Mutating an antibody Fv against a putative GAF sensor protein

The target was a putative GAF sensor protein from Actinoplanes, possibly a single domain of it.

Target sequence: MINNQQSTTLAAPERMRVLASIDFDNLDLRTALNRITARTAERTGLPISLATLVFNTSQMTVGATGLDDTWIAAADGTPVEWSFCANMITTGRPYVIPDAHHSEQATNPLVTIDGIGSYAGVPLTVGGQIVGAHCILGTQAHQFTPEQLAELACAAQEITALLQEFSDLD

Starting binder, with VH and VL each numbered sequentially: VH: EVQLVQSGAEVKKPGASVKVSCKASGFTSILGSIHWVRQRPGQGLEWIGWIGIGSGYTMFDPKFQGKARITVDASISTAYLELSRLRSDDTAVYYCSRSNGEYWGQGTLVTVSS VL: AVVMTQTPLSLPVTLGQPASISCKSSQSLLDNKFGPVLNWFQQRPGQSPKRLIYLISRRDSGVPDRFSGSGSGTDFTLKISRVEAEDLGVYYCWQYYGGLVTFGQGTKLEIK

All structures and outcomes below are computed predictions, and none was checked by experiment.

Trial 1. VH Y57K replaced a CDR-H2 tyrosine that lay against target His101. Introduced into this binder, it was a predicted setback for binding, and the starting design remained the running best. The variant could not be placed on the target with confidence, so its contacts were unknown. A flexible, charged lysine may be a poor substitute for a flat ring beside a histidine.

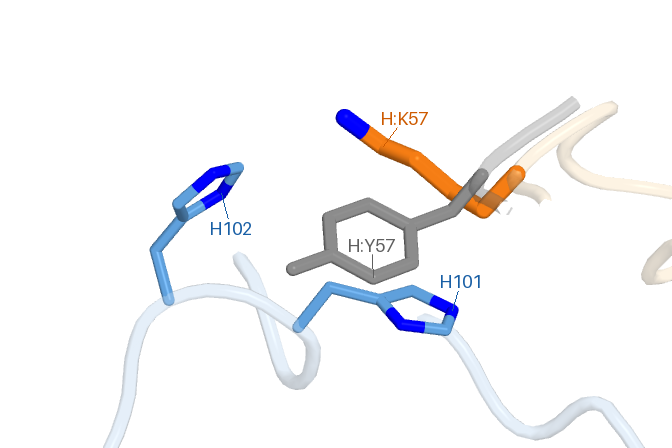
VH Y57K near target His101 and His102, with the old side chain gray, the new one orange and target residues blue. Each close-up shows one of several predicted models, with close polar atoms joined by dashes; the text follows the consensus of the predictions, so the two can differ.

Trial 2. VL K33R changed a CDR-L1 lysine that hydrogen-bonded to the backbone of target Glu104. Predicted affinity stayed about level with the running best, and the mutation was not kept. Arginine preserved that bond and added a backbone-to-backbone bond with target Met1. Both side chains are long, positive hydrogen-bond donors, which probably made them interchangeable here.

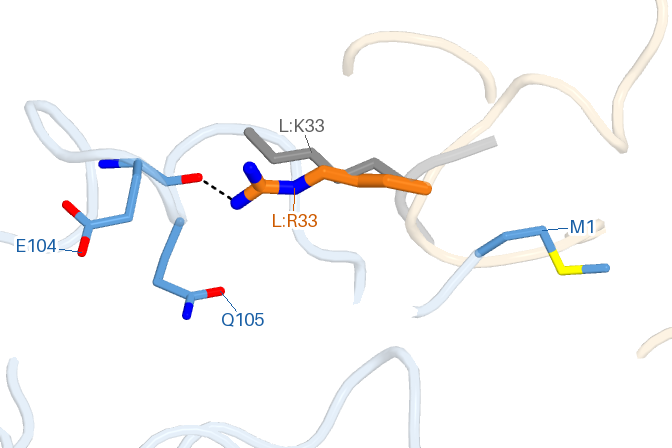
VL K33R near target Met1, Glu104 and Gln105.

Trial 3. VH S99N and VH N100M were made together in CDR-H3, where Ser99 had no steady target contact and Asn100 rested on target Ile113. With both included, the binder was predicted to outbind the running best by a wide margin, and both were carried forward. Asn99 only grazed target Ile113 and Asp114, and Met100 had no steady contact. Elsewhere, VH Leu31 gained packing on target Ile116 and VH Ser33 on Ile113, although VH Glu102 came near the like charge of target Asp114. The benefit may have been indirect, through better seating of CDR-H1, and neither mutation could be credited alone.

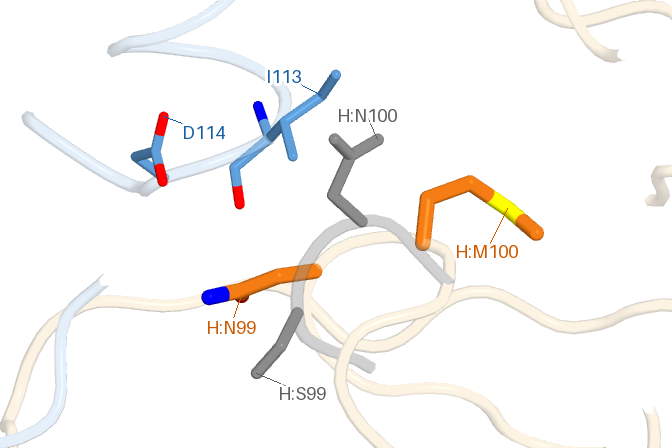
VH S99N and N100M near target Ile113 and Asp114.

Trial 4. VH Y57K was tried again in the new running best, where the tyrosine touched both target His101 and His102. This time it was a large setback for predicted binding and was rejected. Lysine reached His101 but not His102, while VH Trp50 and Ser55 lost their own contacts with His101. VH Met100 gained packing on target Trp71 and Ile113, evidently without compensating. Together with trial 1, this suggested that the aromatic ring helped seat CDR-H2 against the histidine loop.

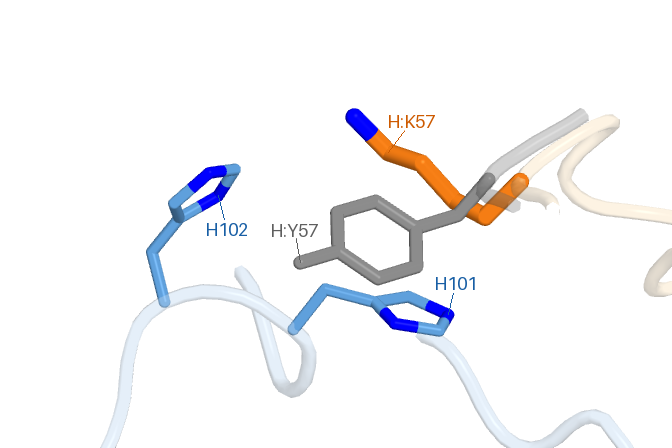
VH Y57K near target His101 and His102.

Trial 5. VH I30W enlarged a CDR-H1 residue that nestled against target Pro47 and Thr139. Predicted affinity fell below that of the running best, so isoleucine stayed. Tryptophan lost Pro47 and only brushed Thr139, while neighbouring VH Leu31 picked up target Gly115. The broad, rigid ring probably could not settle where the compact branched side chain had fitted.

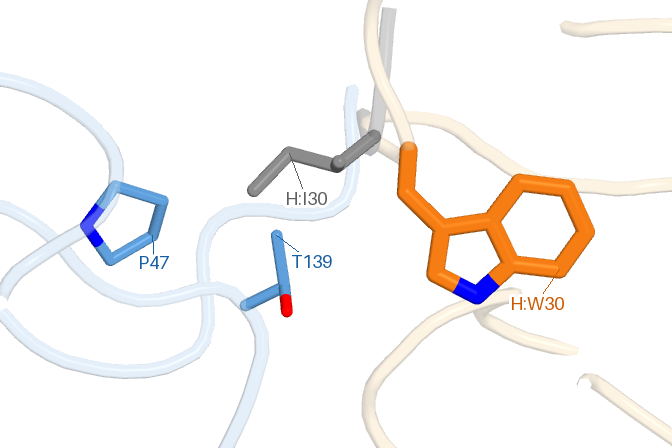
VH I30W near target Pro47 and Thr139.

Trial 6. VL Y96Q altered a CDR-L3 tyrosine that packed against target Thr107, Pro109 and Thr112 and hydrogen-bonded to Thr112 and the Thr107 backbone. With glutamine there, the binder was expected to track the running best closely, and the mutation was not adopted. Gln96 kept a bond to Thr112 and leaned on target Ile113. VH Met100 and VL Val37 gained packing, whereas VH Ser55 lost its hydrogen bonds to the target. Gains and losses apparently balanced, implying that the ring was dispensable.

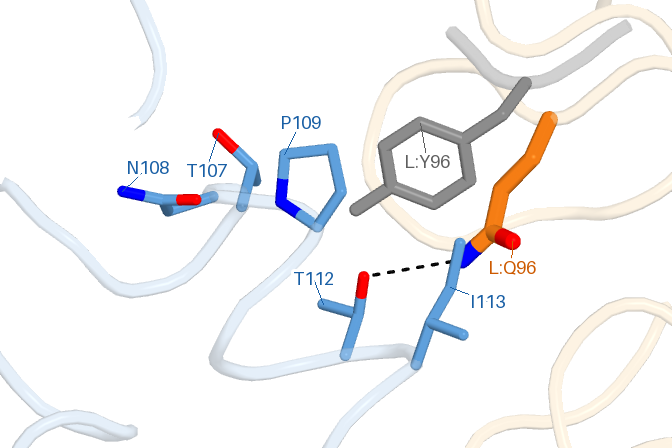
VL Y96Q near target Thr107, Pro109, Thr112 and Ile113.

Trial 7. VH G32E added a side chain to a CDR-H1 glycine whose backbone hydrogen-bonded to that of target Asp114. In this binder it was a major setback for predicted binding and was discarded. No reliable binding pose emerged. Such a close backbone approach probably left little room, and glutamate would also have brought negative charge toward Asp114.

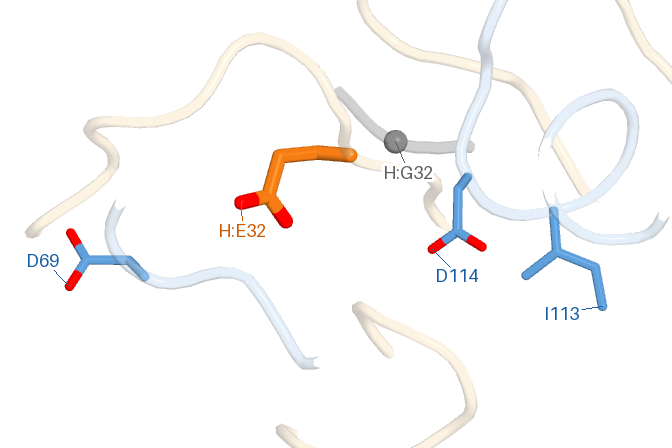
VH G32E near target Asp69, Ile113 and Asp114.

Trial 8. VL G35L replaced a CDR-L1 glycine that lightly touched target Met1 and Glu81. Modelled affinity dropped far below that of the running best, and glycine was retained. Leucine packed against Glu81, but the adjacent VL Phe34 lost its backbone hydrogen bond to target Trp82, among other shifts. A nonpolar side chain is a poor partner for an acidic one, and the loop may have needed glycine's conformational freedom to position Phe34.

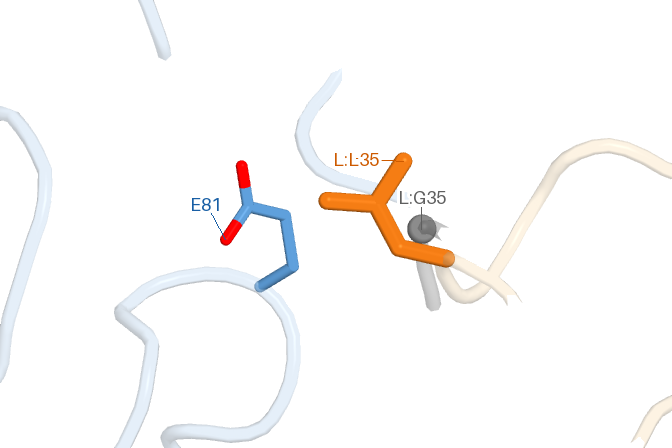
VL G35L near target Glu81.

Trial 9. VH H35M changed a CDR-H1 histidine that made only glancing contact with target Thr112 and Ile113. The resulting binder was predicted to keep pace with the running best, which stayed unchanged. Methionine had no steady target contact, and packing on Ile113 was lost by VL Trp94 but gained by VH Met100. The histidine's slight direct contact seemed to contribute little.

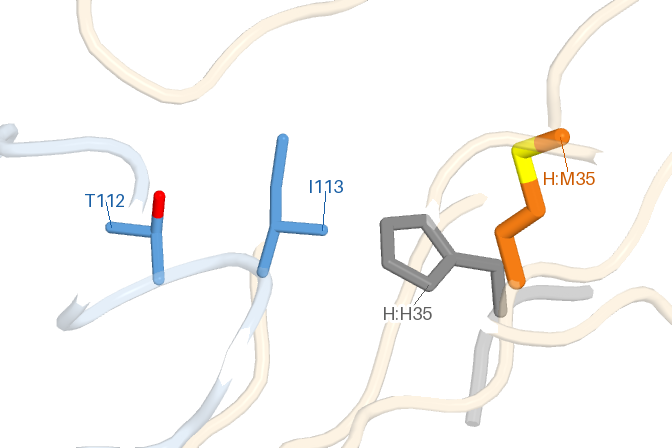
VH H35M near target Thr112 and Ile113.

Trial 10. VH E102M and VL Y96D were combined. Glu102, in CDR-H3, sat near the like-charged target Asp114, and Tyr96 contacted target Thr107, Pro109 and Thr112. Introduced together, they were a severe setback for predicted binding, and neither was kept. The model found no trustworthy pose. Burying aspartate near target Pro109 and Ile113 could have outweighed any relief of charge repulsion, but the effects of the two mutations could not be separated.

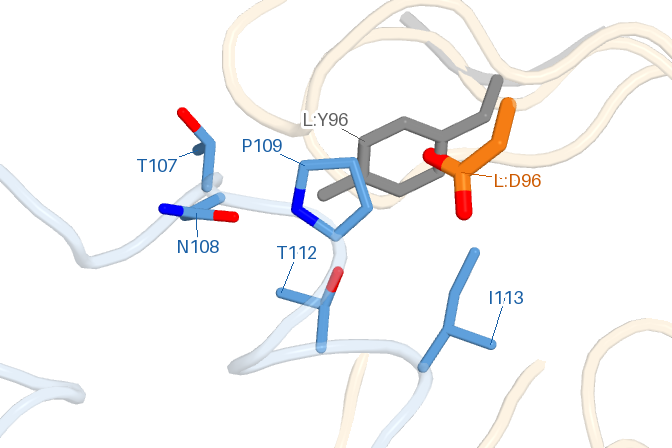
VL Y96D, with the variant laid onto the earlier design's pose, near target Thr107, Pro109, Thr112 and Ile113.

Trial 11. VL Y96L replaced the same tyrosine, with its packing and hydrogen bonds along target Thr107 to Thr112. Predicted affinity improved over the running best, and the mutation was carried forward. Leucine gave up the hydrogen bonds and packed on target Pro109 and Ile113. VH Asn99 and Met100 also closed onto Ile113, and VH Glu102 no longer sat near target Asp114, though VH Leu31 lost target Ile116. An aliphatic side chain probably suited this nonpolar helical patch better than tyrosine or glutamine had.

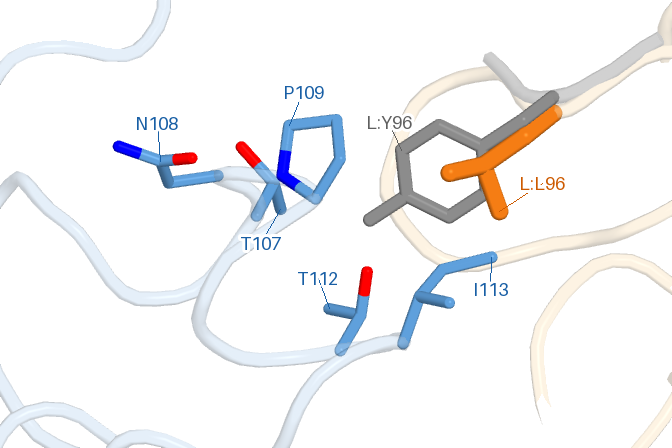
VL Y96L near target Thr107, Pro109, Thr112 and Ile113.

Trial 12. VH L31V and VL L55I exchanged two leucines for beta-branched residues. Leu31, in CDR-H1, lay against target Ile48 and Asp114, and Leu55, in CDR-L2, against target Trp71 and Trp82. With both included, the binder was expected to underperform the running best, so both leucines stayed. Val31 kept its partners and added target Thr70, while Ile55 traded Trp71 for target Pro79. VH Ile30 lost target Ile48, and VH Asn99 lost Ile113. The altered shapes may have loosened nearby packing, but neither mutation could be singled out.

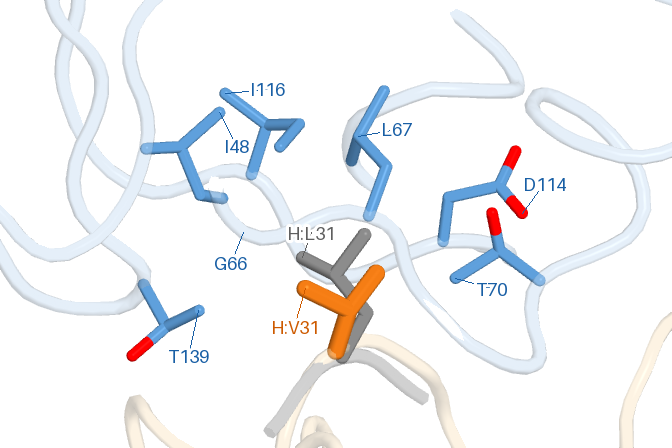
VH L31V near target Ile48, Thr70, Asp114 and Ile116.

Trial 13. VH S33G removed the side chain of a CDR-H1 serine that packed on target Ile113 and hydrogen-bonded to its backbone through both hydroxyl and main chain. It was a large setback for predicted binding and was rejected. Glycine kept only a faint contact with Ile113, and VH Asn99 lost its packing there, although VH Trp50 moved in. Serine probably anchored the loop, being small enough for a close approach while still offering a hydroxyl.

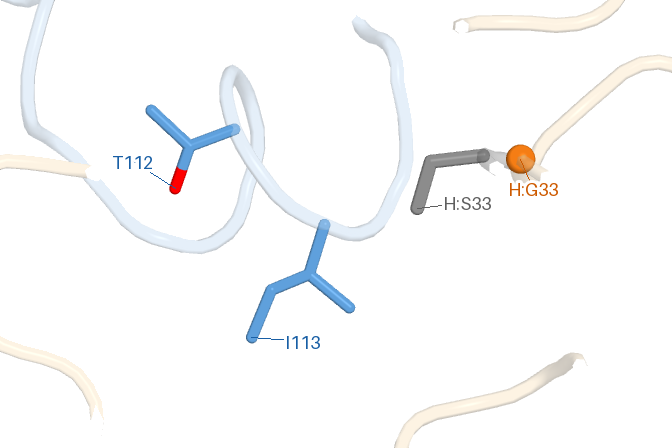
VH S33G near target Thr112 and Ile113.

Trial 14. VL L96V shortened the leucine that rested on target Pro109 and Ile113. Computed affinity diminished relative to the running best, and leucine remained. Valine lost Pro109 and scarcely reached Ile113, and VH Asn99 again lost its hold on Ile113. Nonpolar character alone was apparently insufficient, since the side chain also needed enough length to reach the helix.

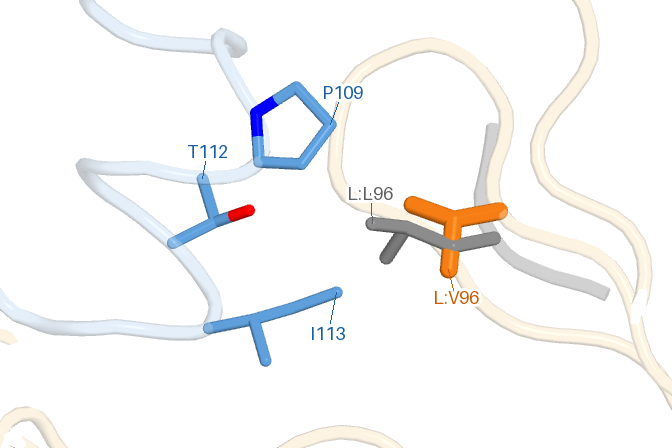
VL L96V near target Pro109, Thr112 and Ile113.

Trial 15. VH W50G removed a CDR-H2 tryptophan that packed against target His101 and Thr112. With this mutation, the binder was predicted to outbind the running best, and it was carried forward. Gly50 had no steady target contact, and VH Met100 left target Ile113. However, VH Ser55 regained a backbone bond with target Thr139, VL Tyr54 reached target Trp71, and VL Leu55 reached target Pro79. Losing the bulky ring may have let the Fv settle differently, though the contacts did not clearly explain the gain.

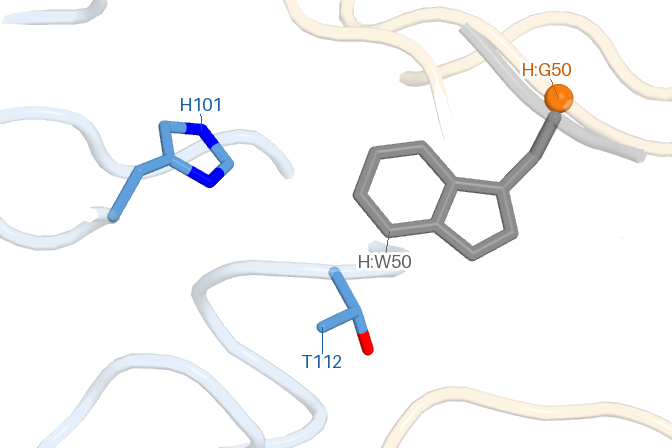
VH W50G near target His101 and Thr112.

Trial 16. VH H35N revisited the histidine at the margin of target Thr112 and Ile113. In this binder it was a setback for predicted binding and was not kept. Asparagine made no steady target contact, and the VH Ser55 bond to target Thr139 and the VL Tyr54 packing on target Trp71 both disappeared. Since methionine had been tolerated, this position may have needed bulk to support its neighbours, although the two mutations were tested in different backgrounds.

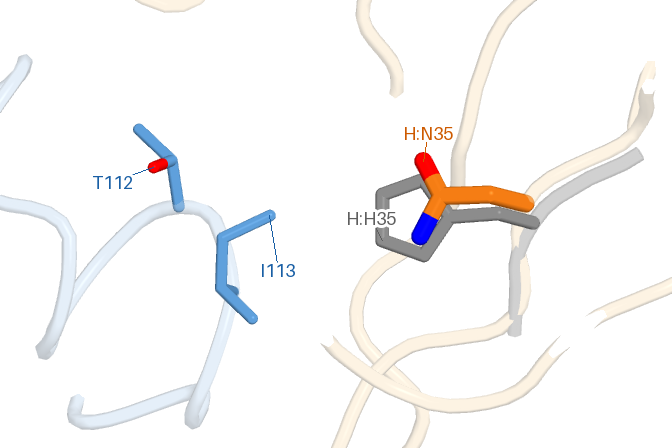
VH H35N near target Thr112 and Ile113.

The best design overall came from trial 15 and carried VH W50G, S99N and N100M with VL Y96L. Its modelled interface was confident, and it was predicted to bind far better than the starting design.

Final binder: VH: EVQLVQSGAEVKKPGASVKVSCKASGFTSILGSIHWVRQRPGQGLEWIGGIGIGSGYTMFDPKFQGKARITVDASISTAYLELSRLRSDDTAVYYCSRNMGEYWGQGTLVTVSS VL: AVVMTQTPLSLPVTLGQPASISCKSSQSLLDNKFGPVLNWFQQRPGQSPKRLIYLISRRDSGVPDRFSGSGSGTDFTLKISRVEAEDLGVYYCWQLYGGLVTFGQGTKLEIK

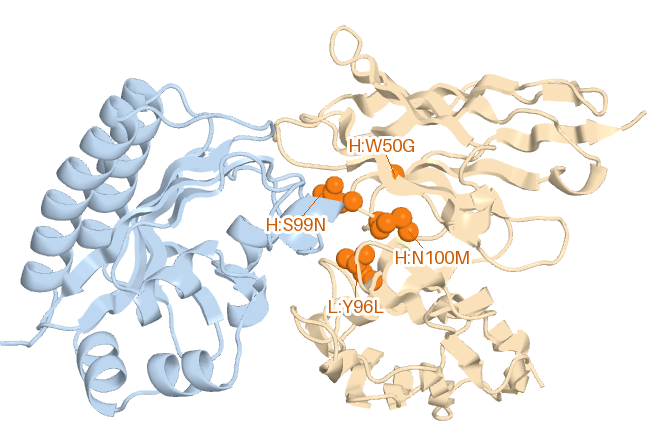
The whole final complex, with the target pale blue, the binder pale orange and side chains that differ from the start shown as orange spheres.

The predictions favored a binder that gripped the target's helical stretch from Pro109 to Asp114. This meant glycine at VH 32 and serine at VH 33 for close hydrogen bonding to the backbone, and leucine at VL 96 to cover target Pro109 and Ile113. They also favored VH Asn99 with Met100, tested only as a pair, and glycine over tryptophan at VH 50.

Around that core, the favored design placed the aliphatic VH Ile30 and Leu31 by target Ile48, and an aromatic ring at VH 57 against target His101. VL Phe34, Val37 and Leu55 gathered around target Trp82, with glycine at VL 35 alongside. Lysine or arginine served at VL 33, and histidine or methionine at VH 35.

The predictions disfavored extra bulk at VH 30 or VL 35, glutamate at VH 32, lysine at VH 57, and trimming VH Ser33, VH His35 or VL Leu96. Aspartate at VL 96 and the beta-branched swaps at VH 31 and VL 55 were suspect, but each was tried only alongside another mutation.